Side-chain substitutions in a minibinder against a Streblomastix strix replication factor C domain

Target, from a replication factor C C-terminal domain-containing protein: MNQYVSQPDPVIAQRIATFYSLAASQGRINSNAVIDICAQNGVGCTSDVARQILSTAAGAEQKVTQEKFVYHVGLYISKNIKR

Starting minibinder, 82 residues: SSAWRRLLRLMMRKVIRMQKIAKSKKPEEEFEELMKDLRREIKAIIASASPSERPSLKRLIKKFKPVLKEYEKIIKAIEKKQ

This is the structural model for those sequences.
Amino acid sequence: MNQYVSQPDPVIAQRIATFYSLAASQGRINSNAVIDICAQNGVGCTSDVARQILSTAAGAEQKVTQEKFVYHVGLYISKNIKR
Amino acid sequence: SSAWRRLLRLMMRKVIRMQKIAKSKKPEEEFEELMKDLRREIKAIIASASPSERPSLKRLIKKFKPVLKEYEKIIKAIEKKQ
């Protein structure tokens, strides 16, 4: 899959960006936050999957930018919302 | 904190509702109802929170105000085009 062309639905992406701006004001965001935003969009997400998403988004720096949070969480929701 | 997470979840439910309101037949009326609900619900969360939790709740409310203003602008622009 070409990562550049896989984008979340703009409405869902906006929700995730708003969520990050509210929840990550303390410079961090945890796996419970991923579970919560997935659930709000009708998508189940286990703790293990949430940690994997955050690990991928954070890379080596252990902090997740809004852009990476929106991209990785949004892709997960987009892939699973059709069920 | 428990109260903080409850407030964040509430705010996100309102974001989802605002996105739906923007596509409704009476968006300004529905937004006004959302605001009444939100004020009541925020007041209840603050009242039930411990004193130590309240500063973080107030910070979250302050951060949410620009989000509400952005949606108010969108909704008023839609109403004017109708």
């Amino acid at each position: 899959m070409n990562q550049y062309v896989s984008q979340p639905d703009p409405v869902i992406a906006q929700r995730i960006a708003t969520f990050y701006s509210l929840a990550a004001s303390q410079g961090r965001i945890n796996s419970n936050a991923v579970i919560d935003i997935c659930a709000q969009n009708g998508v189940g997400c286990t703790s293990d999957v949430a940690r994997q998403i955050l690990s991928t988004a954070a890379g080596a720096e252990q902090k997740v930018t809004q852009e990476k949070f929106v991209y990785h969480v949004g892709l997960y929701i987009s892939k699973n919302i059709k069920r | 904190s428990s109260a903080w997470r409850r407030l964040l979840r509430l705010m996100m439910r309102k974001v989802i509702r605002m996105q739906k309101i923007a596509k409704s037949k009476k968006p300004e009326e529905e937004f006004e109802e959302l605001m009444k609900d939100l004020r009541r619900e925020i007041k209840a969360i603050i009242a039930s929170a411990s004193p130590s939790e309240r500063p973080s709740l107030k910070r979250l409310i302050k951060k949410f105000k620009p989000v509400l203003k952005e949606y108010e602008k969108i909704i008023k622009a839609i109403e004017k085009k109708q």

The target site is mostly helical, with a nonpolar patch around Phe19, Leu22 and Ala23 bordered by Arg15, Asp36 and Gln40. Binder helix 1 lays Trp4, Leu8, Met12 and Ile16 along it, while helix 3 contributes Leu60, Lys63, Phe64 and Val67 near target Leu22 and Thr18.

Every structure and outcome here comes from a prediction model, and none from an experiment. Each candidate is made from the running best, initially the starting design, and compared with it.

The first candidate has phenylalanine in place of binder Leu60 and is predicted to bind far more weakly. Leu60, in helix 3, rests against target Leu22, whereas the variant has no reliable docked arrangement. Both side chains are hydrophobic, so the trouble may be fitting a larger, rigid ring into that space.

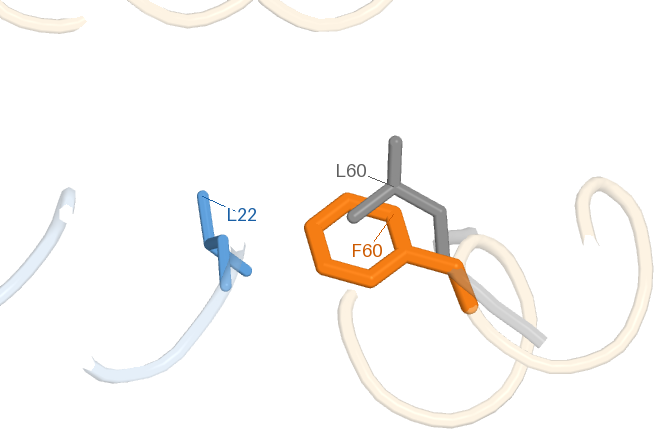
Phenylalanine in place of Leu60 near target Leu22, with the variant laid onto the earlier pose, the old side chain gray, the new one orange and the target blue. These views use one predicted model apiece and draw its polar contacts as dashes; the text goes by what most predictions agree on, which may be fewer bonds.

Candidate 2 puts glutamate in place of Gln19, tryptophan in place of Tyr71 and alanine in place of Lys80, and it is superior by the score. In helix 1, Gln19 hydrogen bonds to target Arg15 and the backbone of target Val11; Glu19 instead forms a salt bridge with Arg15. Tyr71 grazes target Gln14, but neither Trp71 nor either residue at 80 keeps a steady contact. Elsewhere, binder Met11 reaches target Leu22, binder Lys63 gains a hydrogen bond to the target Ala24 backbone, and binder Met12 leaves target Thr18. The charge pairing is attractive, but credit cannot be divided among the substitutions. All three carry forward as the running best.

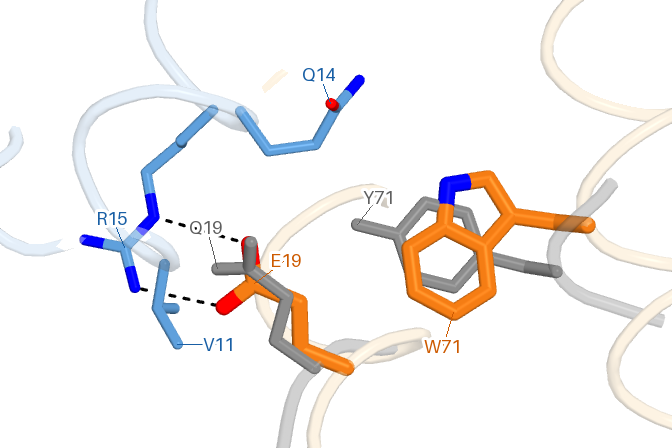
Glutamate in place of Gln19 and tryptophan in place of Tyr71, with target Val11, Gln14 and Arg15.

With isoleucine in place of binder Met12, candidate 3 is predicted to impair binding. Met12 extends from the middle of helix 1 to target Arg15, Phe19 and Gln40. Ile12 keeps the latter two but loses Arg15, although binder Arg9 gains contact with target Asp36. A shorter side chain that branches next to the backbone probably follows this surface less well.

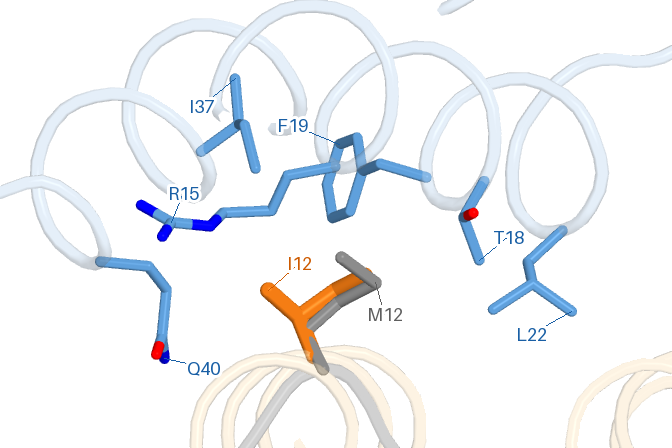
Isoleucine in place of Met12, among target residues including Arg15, Phe19 and Gln40.

Candidate 4 tries tryptophan in place of Met12 and is far inferior by the score. Methionine's contacts with target Arg15, Phe19 and Gln40 give way to an uncertain placement of the binder. The indole is likely too bulky for a space that suits a flexible chain.

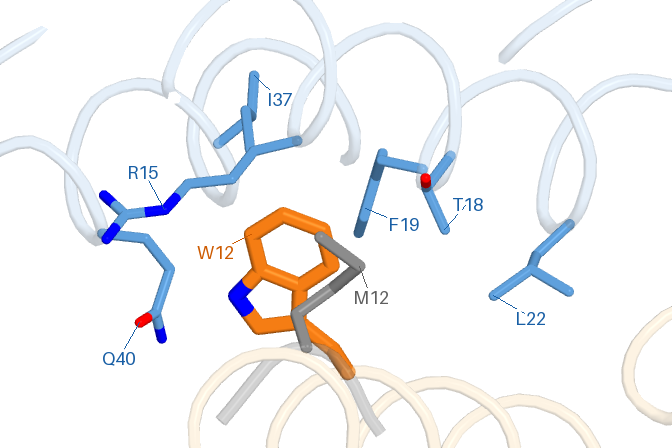
Tryptophan in place of Met12, with nearby target residues including Arg15, Phe19 and Gln40.

Leucine in place of binder Glu19, in candidate 5, is predicted to destabilize the complex severely. The salt bridge to target Arg15 is no longer possible, and the model finds no convincing pose. Leucine offers the arginine neither a charge nor a hydrogen bond acceptor, which plausibly explains the loss.

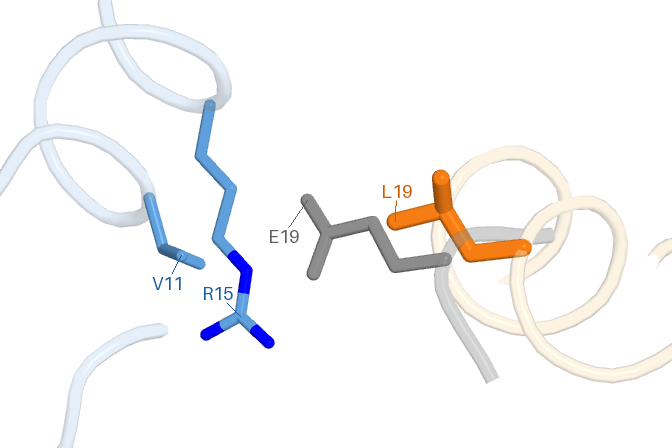
Leucine in place of Glu19, beside target Val11 and Arg15.

Candidate 6 combines tyrosine in place of Arg5, valine in place of Leu8 and histidine in place of Met12, and is predicted to bind much more weakly. In the running best, Arg5 touches target Asn32 and pairs with target Asp36, while Leu8 and Met12 both cover target Phe19. The variant cannot be placed with confidence. It gives up a charge pair, shortens one hydrophobic side chain and makes another polar, and any of these could be responsible.

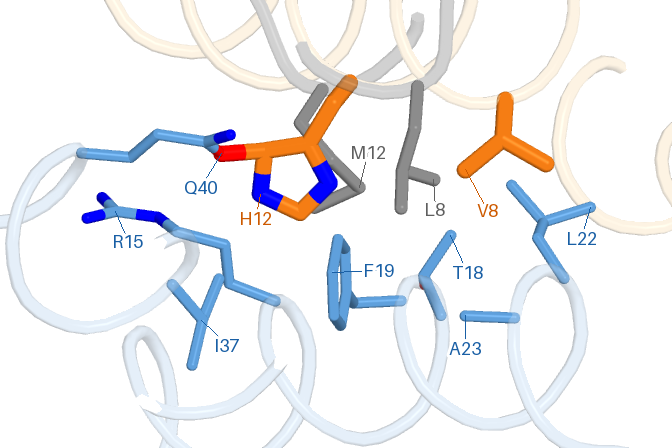
Histidine in place of Met12 and valine in place of Leu8, facing the target surface around Phe19, Leu22 and Gln40.

In candidate 7, glutamine in place of binder Glu19 leaves predicted binding about the same. The salt bridge is exchanged for hydrogen bonds to target Gln14, Arg15 and the Val11 backbone. Binder Met12 also regains target Thr18, and binder Trp71 meets target Gln14. Since this reverses part of candidate 2, the charge alone is unlikely to explain that gain. A polar group of this reach seems sufficient. The running best keeps glutamate.

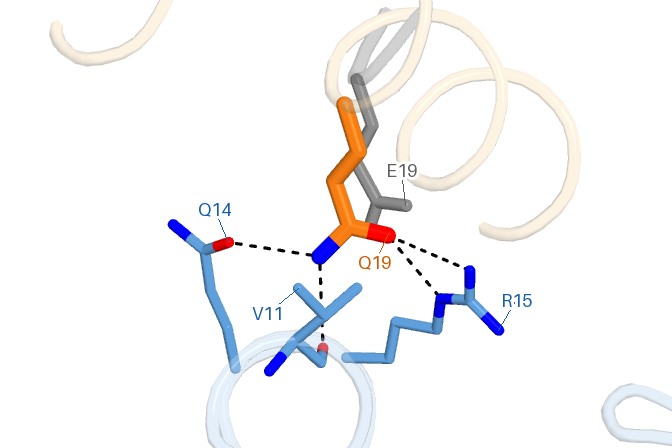
Glutamine in place of Glu19, with target Val11, Gln14 and Arg15.

Candidate 8 carries lysine in place of Leu8, leucine in place of Arg13 and leucine in place of Ile16, and is predicted to impair binding greatly. Beforehand, Leu8 lies on target Phe19 and Leu22, Ile16 lies on target Arg15 and Gln40, and Arg13 only brushes Gln40. Afterward there is no dependable pose. A charge on the nonpolar patch is a reasonable suspect, though it is not tested separately.

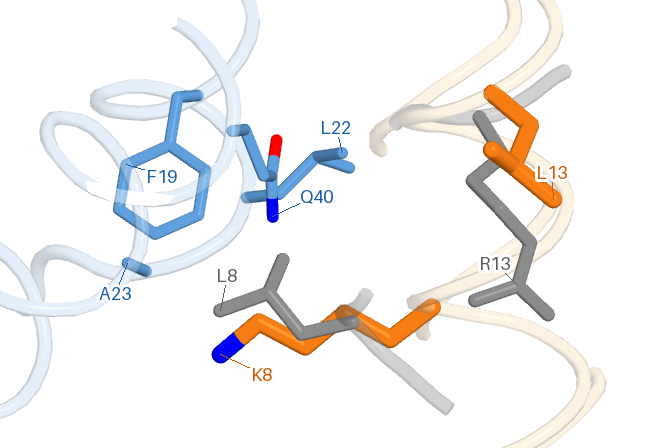
Lysine in place of Leu8 and leucine in place of Arg13, with target Phe19, Leu22, Ala23 and Gln40.

Glutamine in place of binder Trp4 makes candidate 9 about equal by the score. The tryptophan, near the start of helix 1, touches target Ala23, while glutamine makes no lasting contact. This peripheral packing apparently contributes little despite the size of the ring. Trp4 stays.

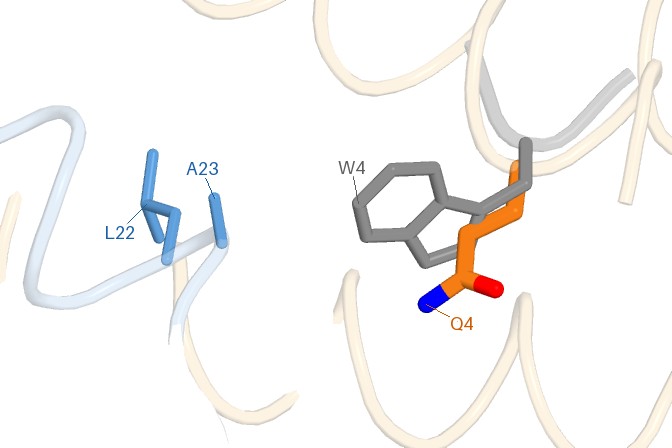
Glutamine in place of Trp4, near target Leu22 and Ala23.

Candidate 10 has glutamine in place of Leu8, isoleucine in place of Met12 and alanine in place of Lys63, and is greatly inferior by the score. No credible complex emerges. Leu8 and Met12 normally share target Phe19, and Lys63 hydrogen bonds to the backbone of target Leu22 and Ala24, which alanine's side chain cannot do. Ile12 is already unfavorable alone, and the polar residue at 8 or the lost hydrogen bonds may deepen the damage.

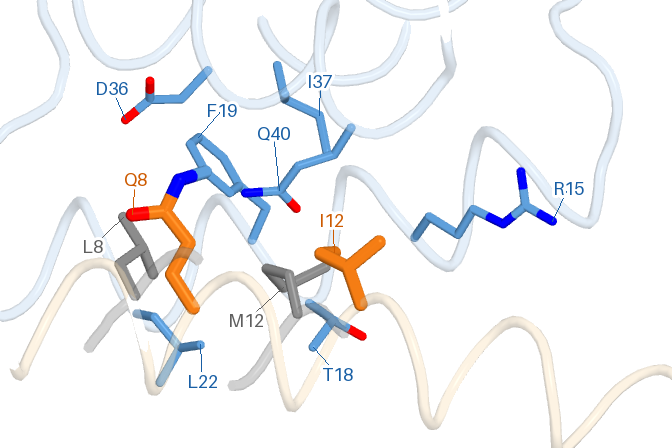
Isoleucine in place of Met12 and glutamine in place of Leu8, with target residues including Phe19, Leu22, Ile37 and Gln40.

For candidate 11, with leucine in place of binder Arg13, predicted binding is essentially unchanged. Either side chain only skims target Gln40 from helix 1. This points to the substitutions at 8 or 16 as the likelier problem in candidate 8.

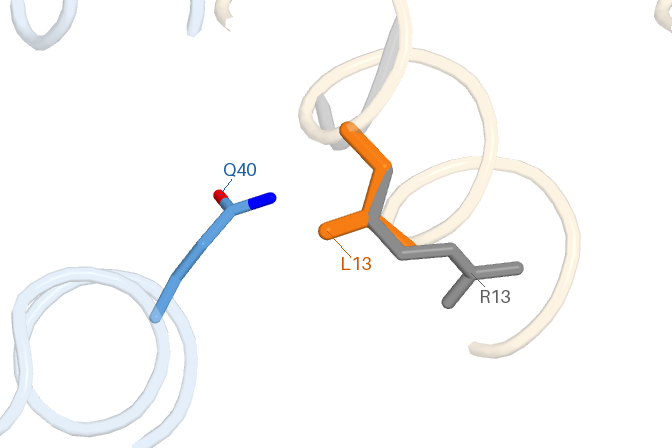
Leucine in place of Arg13, near target Gln40.

Candidate 12 brings isoleucine in place of Met35, tyrosine in place of Arg54 and glutamate in place of Lys62, and comes out level by the score. Binder position 35 is in helix 2 and the others are in helix 3. None engages the target steadily before or after, which probably explains why even a charge reversal is tolerated. They are not carried forward.

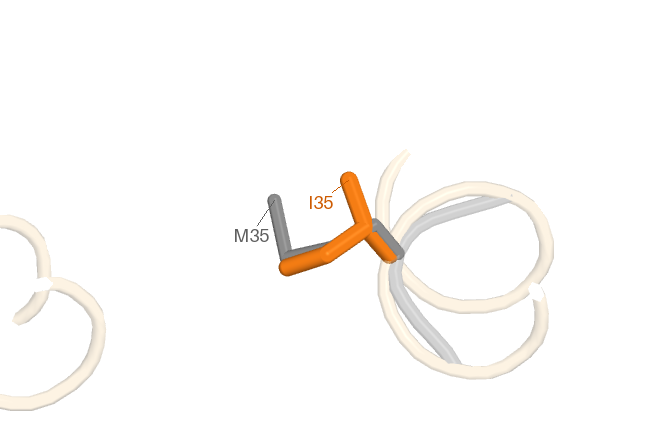
Isoleucine in place of Met35, with no target residue close enough to draw.

A large destabilization of the complex is predicted for candidate 13, with isoleucine in place of Arg5, aspartate in place of Glu19 and lysine in place of Leu60. The original residues pair with target Asp36, pair with target Arg15 and lean on target Leu22, respectively; the variant's pose is unresolved. Isoleucine removes a charge, aspartate shortens the reach, and lysine puts a charge beside a hydrophobic partner. Their separate costs are unknown.

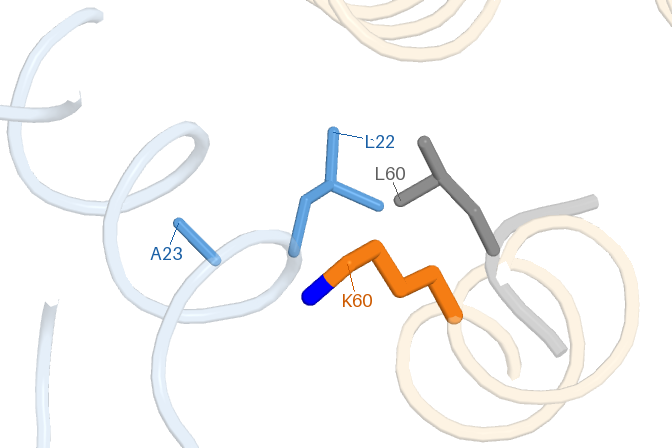
Lysine in place of Leu60, beside target Leu22 and Ala23.

Candidate 14, with alanine in place of Arg9, phenylalanine in place of Leu60 and tryptophan in place of Phe64, is predicted to bind far more weakly. Arg9 has only a glancing contact with target Gln40, but Leu60 and Phe64 both press on target Leu22. Again the binder has no trustworthy placement. Phe60 alone produces a large loss, so little can be inferred about the other two substitutions.

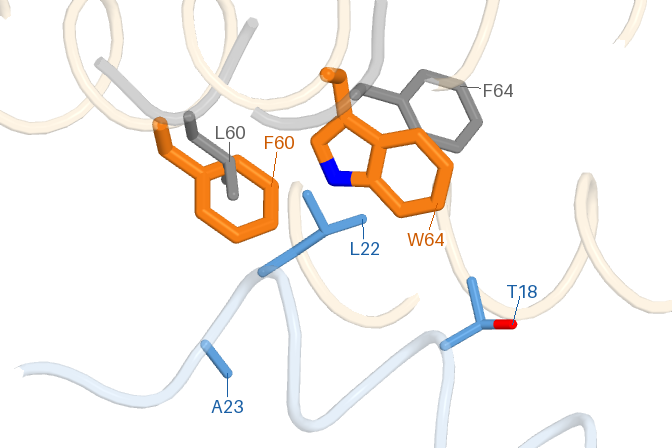
Tryptophan in place of Phe64 and phenylalanine in place of Leu60, with target Thr18, Leu22 and Ala23.

Isoleucine in place of binder Leu8 gives candidate 15 no clear change in predicted binding. It keeps target Phe19 and Leu22 and adds Ala23, while binder Glu19 gains packing against target Arg15. Nonpolar side chains of the same size seem interchangeable here, and the running best stands.

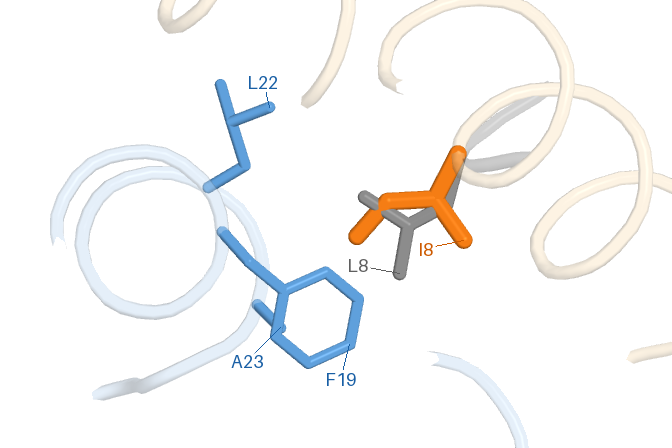
Isoleucine in place of Leu8, with target Phe19, Leu22 and Ala23.

Candidate 16 uses leucine in place of binder Phe64 and is far inferior by the score. Leu64 still touches target Leu22, but binder Val67 loses target Thr18. Meanwhile binder Met12 gains target Ile37, and binder Val15 and Glu19 pack against target Arg15. The contacts alone do not explain so large a drop; perhaps the ring helps seat helix 3.

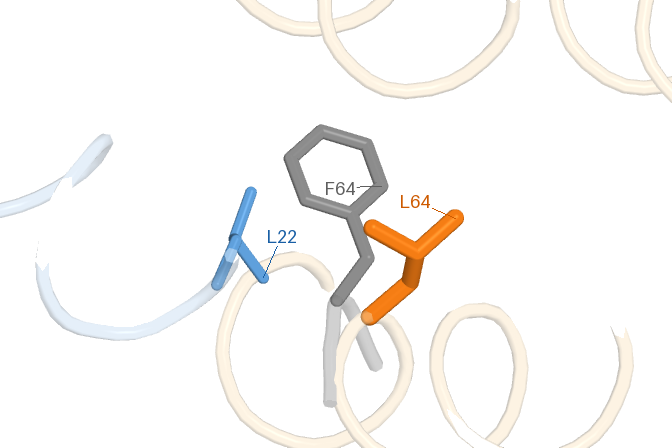
Leucine in place of Phe64, beside target Leu22.

With phenylalanine in place of binder Leu8, candidate 17 is predicted to bind more tightly. The ring keeps target Phe19 and Leu22 and extends to Ala23, Ala33, Asp36 and Ile37. Binder Arg9 and Met12 now meet target Asp36, and Met12 also reaches target Ile37, though it leaves target Arg15 and binder Met11 leaves target Leu22. The larger side chain appears to fill a hollow that leucine and isoleucine only partly occupy. This becomes the running best.

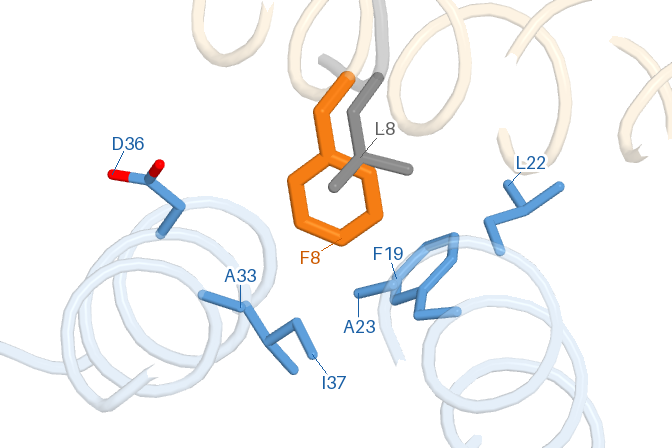
Phenylalanine in place of Leu8, among target Phe19, Leu22, Ala23, Ala33, Asp36 and Ile37.

Candidate 18 has leucine in place of binder Met12 and is comparable by the score. Both residues contact target Phe19, Asp36, Ile37 and Gln40, and binder Arg5 adds packing against Asp36. Leucine may succeed in matching methionine because it branches farther from the backbone than isoleucine and is smaller than tryptophan, although those two were tried before Phe8 was present. Met12 is retained.

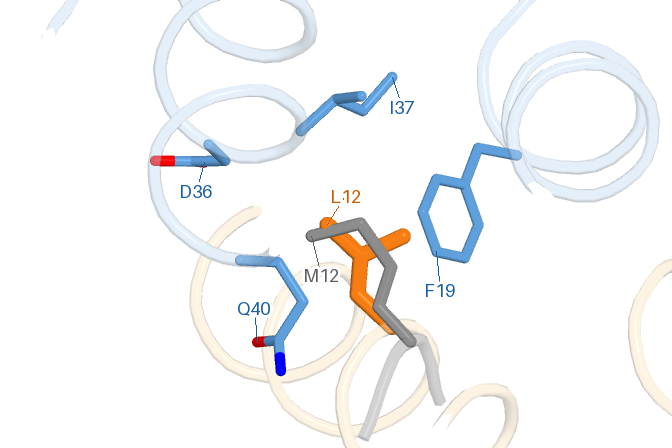
Leucine in place of Met12, with target Phe19, Asp36, Ile37 and Gln40.

Asparagine in place of binder Arg13, in candidate 19, has no appreciable effect on predicted binding. Like arginine and leucine, it sits at the fringe of target Gln40, where side-chain chemistry seems to matter little. Arg13 stays.

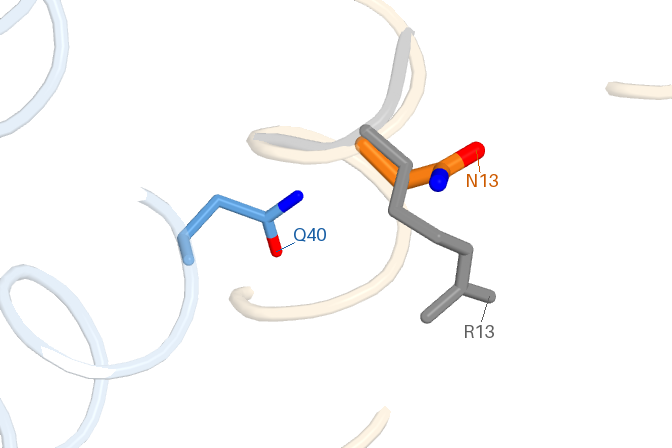
Asparagine in place of Arg13, near target Gln40.

The best design overall is candidate 17, which differs from the start by Phe8, Glu19, Trp71 and Ala80. It is far superior to the starting design by the score, and its interface is predicted with confidence.

Final sequence: SSAWRRLFRLMMRKVIRMEKIAKSKKPEEEFEELMKDLRREIKAIIASASPSERPSLKRLIKKFKPVLKEWEKIIKAIEAKQ

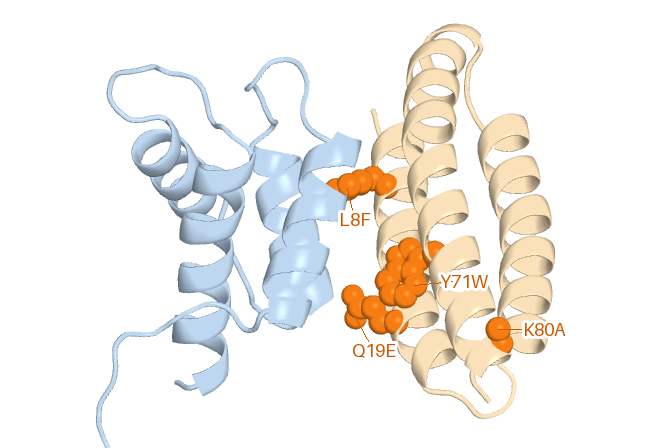
The whole final complex, with the target pale blue, the binder pale orange and the side chains that differ from the start as orange spheres.

For this target, the predictions favor a hydrophobic core along binder helix 1: phenylalanine at 8, spanning target Phe19, Leu22 and Ile37, and methionine or leucine at 12. Binder position 19 wants glutamate or glutamine facing target Arg15. On helix 3, the favored partners for target Leu22 are leucine at 60 and phenylalanine at 64. Binder Arg5 and Arg9 pair with target Asp36, Ile16 covers target Arg15 and Gln40, and Lys63 bonds to the target Ala24 backbone; these are sensible to keep, though none is tested alone.

The predictions disfavor isoleucine or tryptophan at binder position 12, leucine at 19 or 64, and phenylalanine at 60. Smaller or polar residues at 8 also look risky, on the evidence of combined substitutions only. Binder positions 4, 13, 35, 54 and 62 tolerate the substitutions tried, with no predicted gain.